Antibody mutations against a Roadblock/LC7 domain

The antibody Fv studied here covers a patch of a Roadblock/LC7 domain-containing protein from unclassified Actinomycetota. The patch spans several strands, with aspartates clustered at one end, and an adjoining charged helix.

Target: MNRRPVIVAIEEDADGDDVRVTITLDWEGRRHYGTAVGSAERSHRPRVAAEAALEAVERVGGNLQAELMAVATAEIGEARVALAQVRLGEDGEVLVGTALLADADPSLAAVRAVMAALNRRLGRVL

Starting design: VH: QVQLQQSGTELVMPGASVKMSCKASGYTFTSYDMHWVKQRPGQGLEWIGSIYPYDDSTSHNEKFKGKATLTVDESSSTAYMQLSSLTSEDSAVYFCSREVYGELMLEYWGQGTSVTVSS VL: DIVLTQSPAILSVSPGERVSFSCRASQNIYRFLHWYQQRTNESPRLIIKYGKTLLSGIPSRFSGSGSGTDFTLSINSVESEDIADYYCQQRRFRRYTFGGGTKLELK

The two are predicted to dock like this:
Amino acid sequence: MNRRPVIVAIEEDADGDDVRVTITLDWEGRRHYGTAVGSAERSHRPRVAAEAALEAVERVGGNLQAELMAVATAEIGEARVALAQVRLGEDGEVLVGTALLADADPSLAAVRAVMAALNRRLGRVL
Amino acid sequence: QVQLQQSGTELVMPGASVKMSCKASGYTFTSYDMHWVKQRPGQGLEWIGSIYPYDDSTSHNEKFKGKATLTVDESSSTAYMQLSSLTSEDSAVYFCSREVYGELMLEYWGQGTSVTVSS
Amino acid sequence: DIVLTQSPAILSVSPGERVSFSCRASQNIYRFLHWYQQRTNESPRLIIKYGKTLLSGIPSRFSGSGSGTDFTLSINSVESEDIADYYCQQRRFRRYTFGGGTKLELK
């Protein structure tokens, strides 16, 4: 069995100025969902996707009390990178995850960045 | 079809605890949050919290932290809520409700459990 | 965190009149506000989702409008079966909140 959750679906429902994003993860043969809403503005959509991903990951890993602090993109040479900053608990540590955009959707990259930030904590807890 | 069957009316003394149940059928119990909602006589709806039956993780309205304890029994597809240190303010109808996948709303409701705290 | 304020608390109308129910959110919730109807001694029933979308089986005399922070539920010709309490609800930041409700009654 894969010891890491797998992204099964990213569903976006945009209507005018808003978007609803649902992330579906497969973990140990079960589906876990996270949903978030926010601005449909292109610069904000990756953040909405990252929020949905955080909720989905928390359903896999239990009550982490995680908070999404930031989502950003950066250029490193000819590559673009998505960055996600997550804080665990009110006094918990700050974790950072990264994922390459390459030709990928910025929302998918943000989702992967959140998962990367939390991946080692999921493996250690489980 | 989704069905939520709640336990019967409770008449309890101040200071005691009460535990009510919500038996679910017609769906995979562990796949969806179960929510609890309070309604005092002649008053509005108030969200208490939710539980994810897969791993027992909970979320609470801050007002109800320490008052309401949410649990599940996966083998019987039943959610429970225990209210502690009862006062007259806890006399209410309590509903269980299941969220709708990805829609941020509560479509499926139990019939409610009435709790009366005697004076 | 997000407070929903419904007004008025009570609407008293004659059959066939138009009524409107107000719900105001303390923060932007985009279109993601839902309306519930609750008749006496019944469980709440979802009637409108996403501010304006009627659920299956809901009479066309019901309509919803608004986005952001100001939302309206309307019944264009009230019938006796519409006598109920009406609630708005949101869940933008993972926590559900309801408005205080508006009671619809006939004169």

All structures and binding effects here come from computation, not experiment. Numbering is sequential along each chain. Binder residues are marked VH or VL, and unmarked residues are the target's. Each round alters the template, the best design so far.

Round 1 pairs VH Tyr101Ile with VL Phe93Lys. The CDR-H3 tyrosine hydrogen-bonds to Glu11 and Thr24 and rests against Thr22 and Tyr33; the CDR-L3 phenylalanine has no steady partner. Is the predicted effect on affinity enhancing, neutral or detrimental?

Result: Enhancing, and both mutations enter the template. The isoleucine keeps only Tyr33, while the lysine grazes Glu51 and Glu55. VH Leu104 now meets Arg20, and several CDR-L3 contacts shift. Positive charge may suit those glutamates, but the contacts do not clearly explain the gain, and neither mutation can be credited alone.

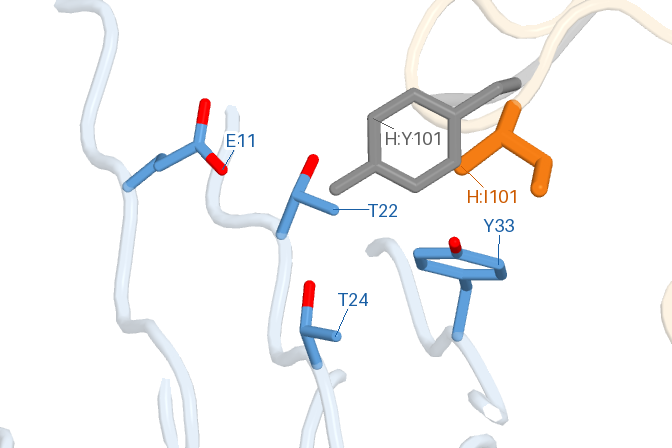
VH Tyr101Ile beside Glu11, Thr22, Thr24 and Tyr33, with the old side chain gray, the new one orange and target residues blue. The close-ups each come from a single predicted structure, whose polar contacts are dashed; the discussion ignores those that don't recur across predictions.

Round 2 combines VL Tyr50Thr and VL Arg91Asn. The CDR-L2 tyrosine hydrogen-bonds to Arg20; the CDR-L3 arginine forms a salt bridge with Glu55, close to Arg59. What is the net effect on predicted binding?

Result: A large net loss, so the template stands. The variant cannot be placed reliably on the target. Both shorter side chains may fail to reach their partners, but that is conjecture.

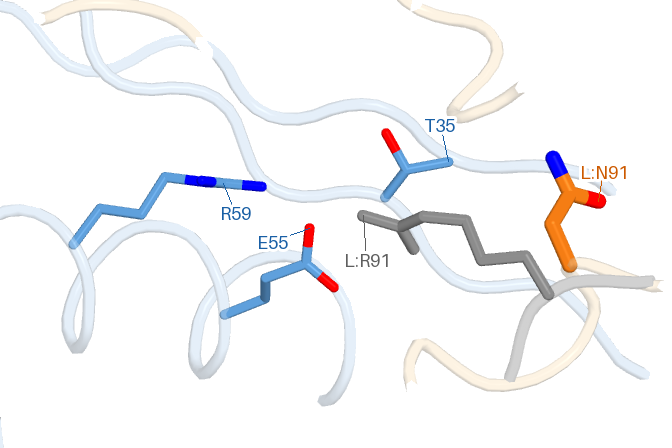
VL Arg91Asn, overlaid on the template's pose, with Thr35, Glu55 and Arg59.

Round 3 makes VL Tyr30Ser and VL Arg94Lys. The CDR-L1 tyrosine covers Asp18, Gly38 and Ser39 and hydrogen-bonds to the Ser39 backbone; the CDR-L3 arginine lies against Glu55 and Arg59. Is the variant a gain, a loss or neutral for modelled binding?

Result: A large loss. The serine reaches only Asp18, the lysine packs against Glu55 alone, and VL Arg31 loses its Asp18 salt bridge. Reduced coverage at either site could be responsible.

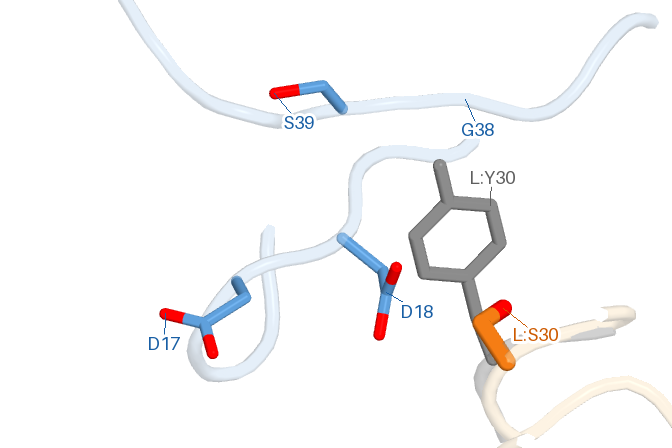
VL Tyr30Ser with Asp17, Asp18, Gly38 and Ser39.

Round 4 introduces VH Tyr52Thr and VH Gly102Leu. The CDR-H2 tyrosine packs against His32 and Arg59, hydrogen-bonding to the histidine; the CDR-H3 glycine's backbone bonds to Arg20. Is the expected effect on affinity enhancing, neutral or detrimental?

Result: Strongly detrimental. The threonine makes no lasting contact, whereas the leucine keeps the backbone bond and adds Thr22. VH Glu103 gains a salt bridge to Arg20, but CDR-L1 loses hydrogen bonds. The missing aromatic ring is a plausible cause, though it is not isolated.

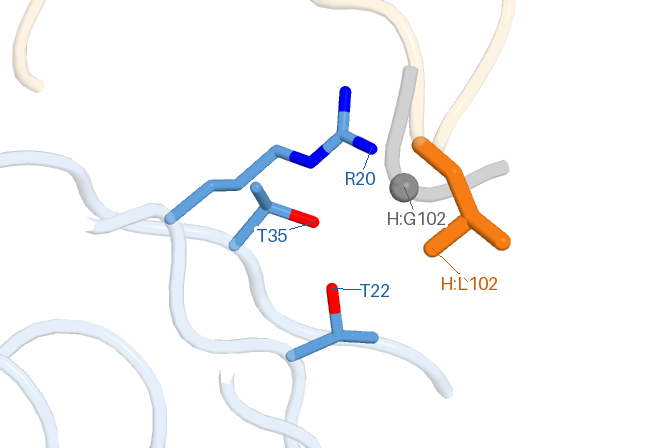
VH Gly102Leu with Arg20, Thr22 and Thr35.

Round 5 tries VH Tyr54Trp and VH Ser57Tyr in CDR-H2. The original tyrosine bonds to Glu28 and leans on Arg30 and His32; the serine brushes Gly62 and Asn63. What is the net effect on computed binding?

Result: Essentially none, and the template is retained. The tryptophan spreads over Trp27, Glu28, Arg30 and His32, and the new tyrosine covers Gly62 and Asn63. Added packing may be offset by losing the Glu28 hydrogen bond and the salt bridge from VH Glu74 to Arg30.

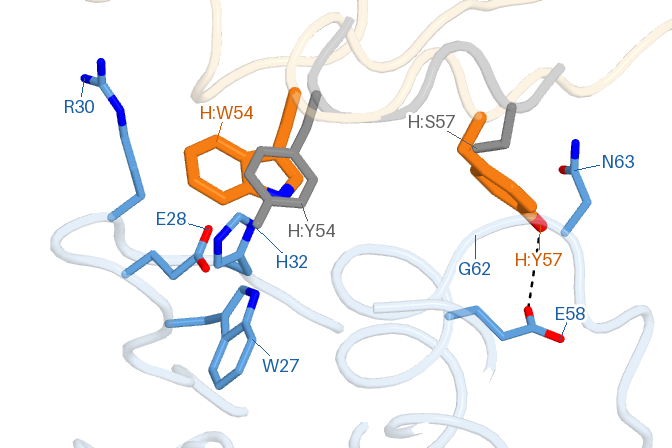
VH Tyr54Trp and VH Ser57Tyr with Trp27, Glu28, Arg30, His32, Gly62 and Asn63.

Round 6 makes VH Tyr54Gly alone, at the side chain touching Glu28, Arg30 and His32. Is this a gain, a loss or neutral for predicted binding?

Result: Loss. Glycine offers only a backbone hydrogen bond to Arg30. Together with the tryptophan variant, this suggests that the site favors a broad aromatic surface.

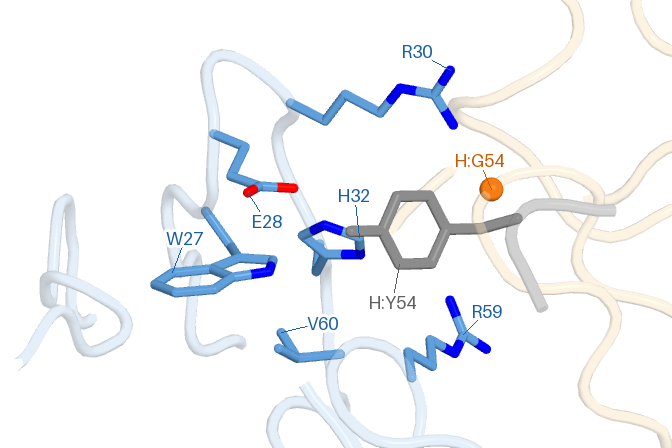
VH Tyr54Gly with Trp27, Glu28, Arg30 and His32.

Round 7 tests VL Tyr30Asn, where the ring lies over Asp18, Gly38 and Ser39. Is the modelled effect on affinity enhancing, neutral or detrimental?

Result: Detrimental. Asparagine hydrogen-bonds to Asp18 but leaves Gly38 and Ser39, and VL Arg31 loses its Asp18 salt bridge and its bond to the Asp13 backbone. The ring probably both covers the strand and steadies its neighbor.

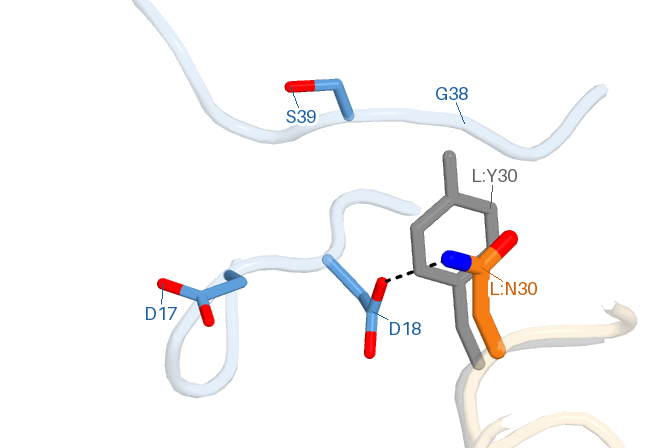
VL Tyr30Asn with Asp17, Asp18, Gly38 and Ser39.

Round 8 makes VL Arg31Asn. This CDR-L1 arginine forms salt bridges with Asp13, Asp15 and Asp18, while sitting near the positive Arg20. What is the net effect on expected binding?

Result: A net loss. Asparagine hydrogen-bonds to Asp15 and, through its backbone, to Asp18, while VL Tyr30 loses its Ser39 bond. Neutral hydrogen bonds seem a poor substitute for positive charge in this acidic cluster.

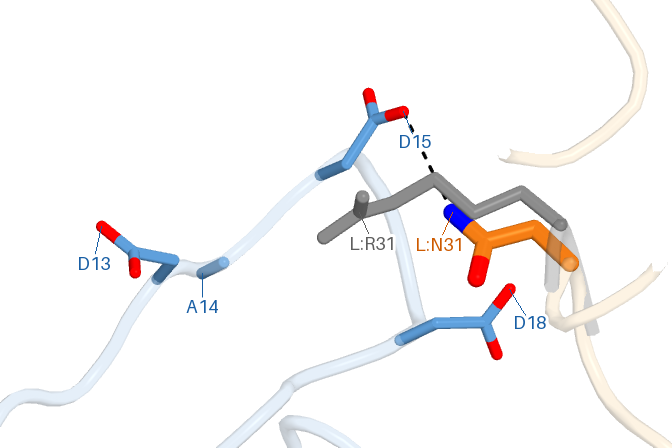
VL Arg31Asn with Asp13, Ala14, Asp15 and Asp18.

Round 9 joins VH Asp33Asn to VL Tyr50Phe. The CDR-H1 aspartate forms a salt bridge with Arg59, and the tyrosine bonds to Arg20. Is the variant a gain, a loss or neutral for computed binding?

Result: Loss. The asparagine only skims Arg59, and the phenylalanine rests against Arg20 without a hydrogen bond. Each mutation removes a polar interaction with a target arginine, so either could account for the decline.

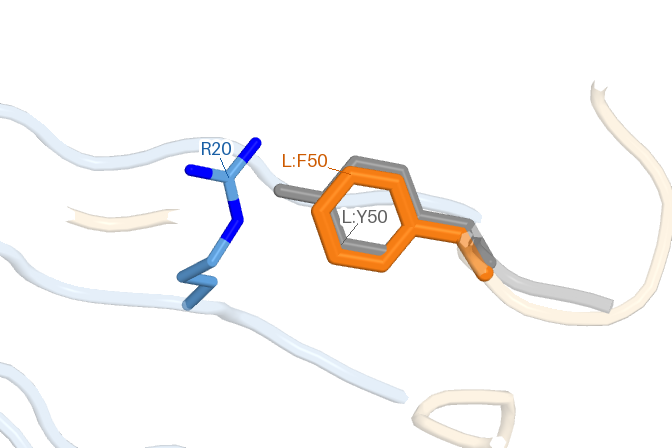
VL Tyr50Phe with Arg20.

Round 10 combines VH Gly102Asn with VL Tyr30Ser. The glycine's backbone bonds to Arg20, and the tyrosine covers Asp18, Gly38 and Ser39. Is the predicted effect on affinity enhancing, neutral or detrimental?

Result: Detrimental. The asparagine preserves the backbone bond and touches Thr22, while the serine again reaches only Asp18. VL Arg31 loses its Asp13 salt bridge. Round 7 makes the missing tyrosine the likelier cause, although the VH mutation may contribute.

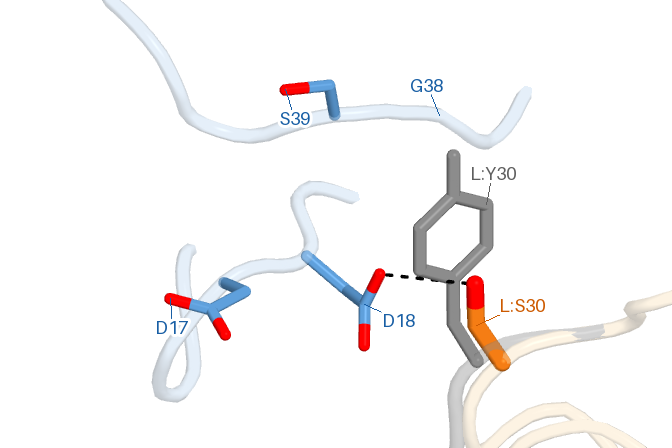
VL Tyr30Ser beside Asp17, Asp18, Gly38 and Ser39.

Round 11 introduces VH Thr30Tyr and VL Arg94Tyr. The CDR-H1 threonine scarcely meets Arg30; the arginine lies along Glu55 and the like-charged Arg59. What is the net effect on modelled binding?

Result: A net loss. The VH tyrosine packs against Arg30 and the VL tyrosine against Glu55 and Arg59, but VH Glu99 loses its salt bridge to Arg59. That, or removing positive charge near Glu55, may outweigh the packing.

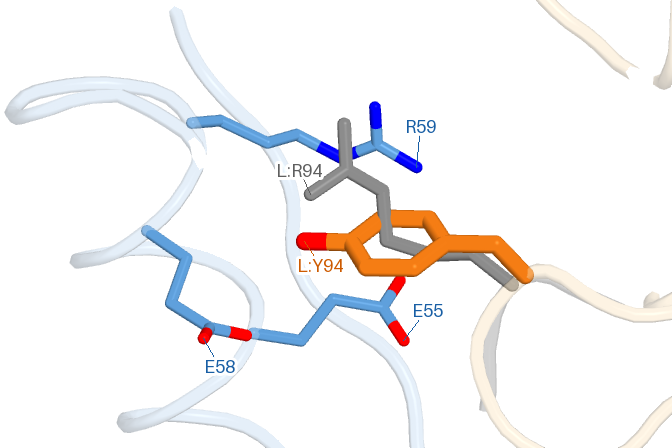
VL Arg94Tyr with Glu55, Glu58 and Arg59.

Round 12 makes VH Asp55Ser in CDR-H2, where the aspartate hydrogen-bonds to the Gly62 backbone. Is this a gain, a loss or neutral for predicted binding?

Result: Gain, and the mutation joins the template. Serine bonds to the Arg59 backbone instead. VH Ser57 now bonds to the Glu58 backbone and packs against Gly62, and VH Tyr54 reaches Trp27. A small, neutral hydrogen-bond donor probably suits the carbonyls at the helix end better than a carboxylate does.

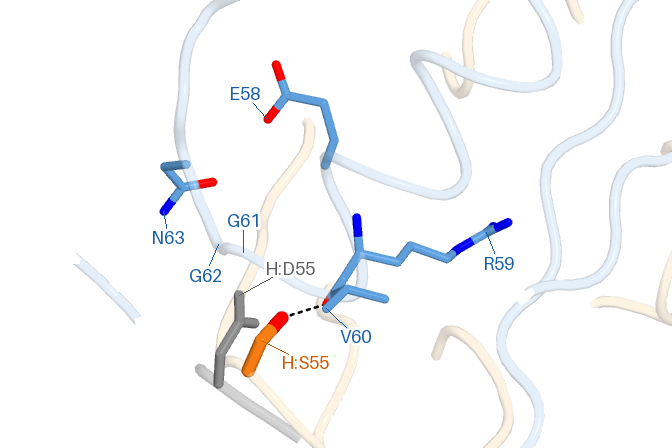
VH Asp55Ser with the target stretch from Glu58 to Asn63.

Round 13 tests VH Asp33Glu, at the salt bridge with Arg59. Is the computed effect on affinity enhancing, neutral or detrimental?

Result: Neutral, so the template keeps aspartate. Glutamate forms the same bridge, suggesting that charge matters more than length here.

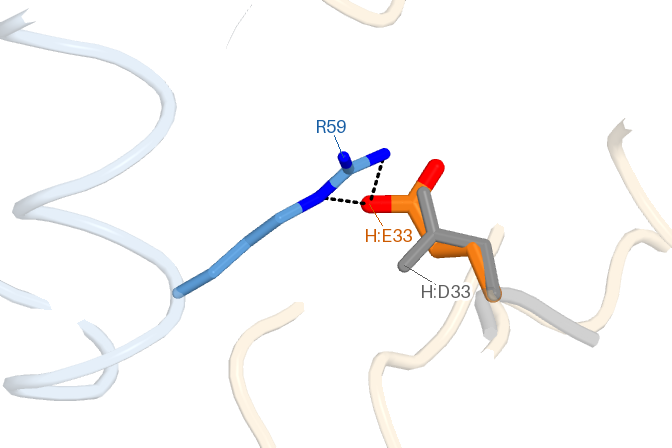
VH Asp33Glu with Arg59.

Round 14 pairs VH Tyr52Glu with VL Arg31His. The tyrosine engages His32 and Arg59, and the arginine bridges Asp13, Asp15 and Asp18. What is the net effect on predicted binding?

Result: A large net loss. The glutamate hardly reaches His32 or Arg59. The histidine, likely uncharged, touches Asp15 and Asp18 without salt bridges. Lost packing and lost charge pairing probably both contribute.

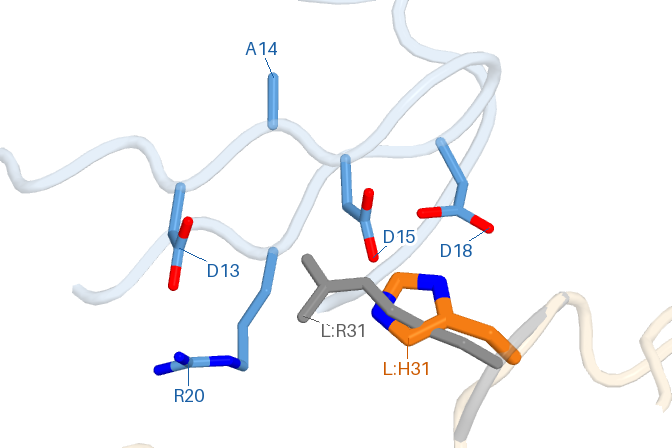
VL Arg31His with Asp13, Asp15, Asp18 and Arg20.

The best design is the template from round 12, carrying VH Tyr101Ile, VH Asp55Ser and VL Phe93Lys. It is predicted to bind far better than the start.

Final design: VH: QVQLQQSGTELVMPGASVKMSCKASGYTFTSYDMHWVKQRPGQGLEWIGSIYPYSDSTSHNEKFKGKATLTVDESSSTAYMQLSSLTSEDSAVYFCSREVIGELMLEYWGQGTSVTVSS VL: DIVLTQSPAILSVSPGERVSFSCRASQNIYRFLHWYQQRTNESPRLIIKYGKTLLSGIPSRFSGSGSGTDFTLSINSVESEDIADYYCQQRRKRRYTFGGGTKLELK

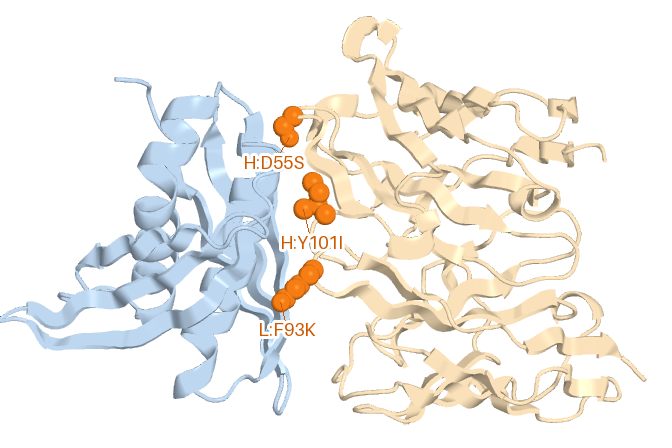
The whole final complex, with the target pale blue, the binder pale orange and side chains that differ from the start as orange spheres.

Against this target, the predictions favor matched charges: arginine at VL 31 for the aspartate cluster and, less certainly, an acid at VH 33 for Arg59, alongside VH Glu99. They favor aromatic rings at VL 30 over Gly38 and Ser39 and at VH 54 against Arg30 and His32, with a small neutral donor at VH 55 by the helix end. Paired mutations also support keeping VH Tyr52, VL Tyr50, VL Arg91 and VL Arg94, and adopting VH Ile101 together with VL Lys93. The predictions argue against shrinking the aromatics that cover His32 and Ser39, neutralizing salt bridges, or adding bulk at the expense of polar contacts.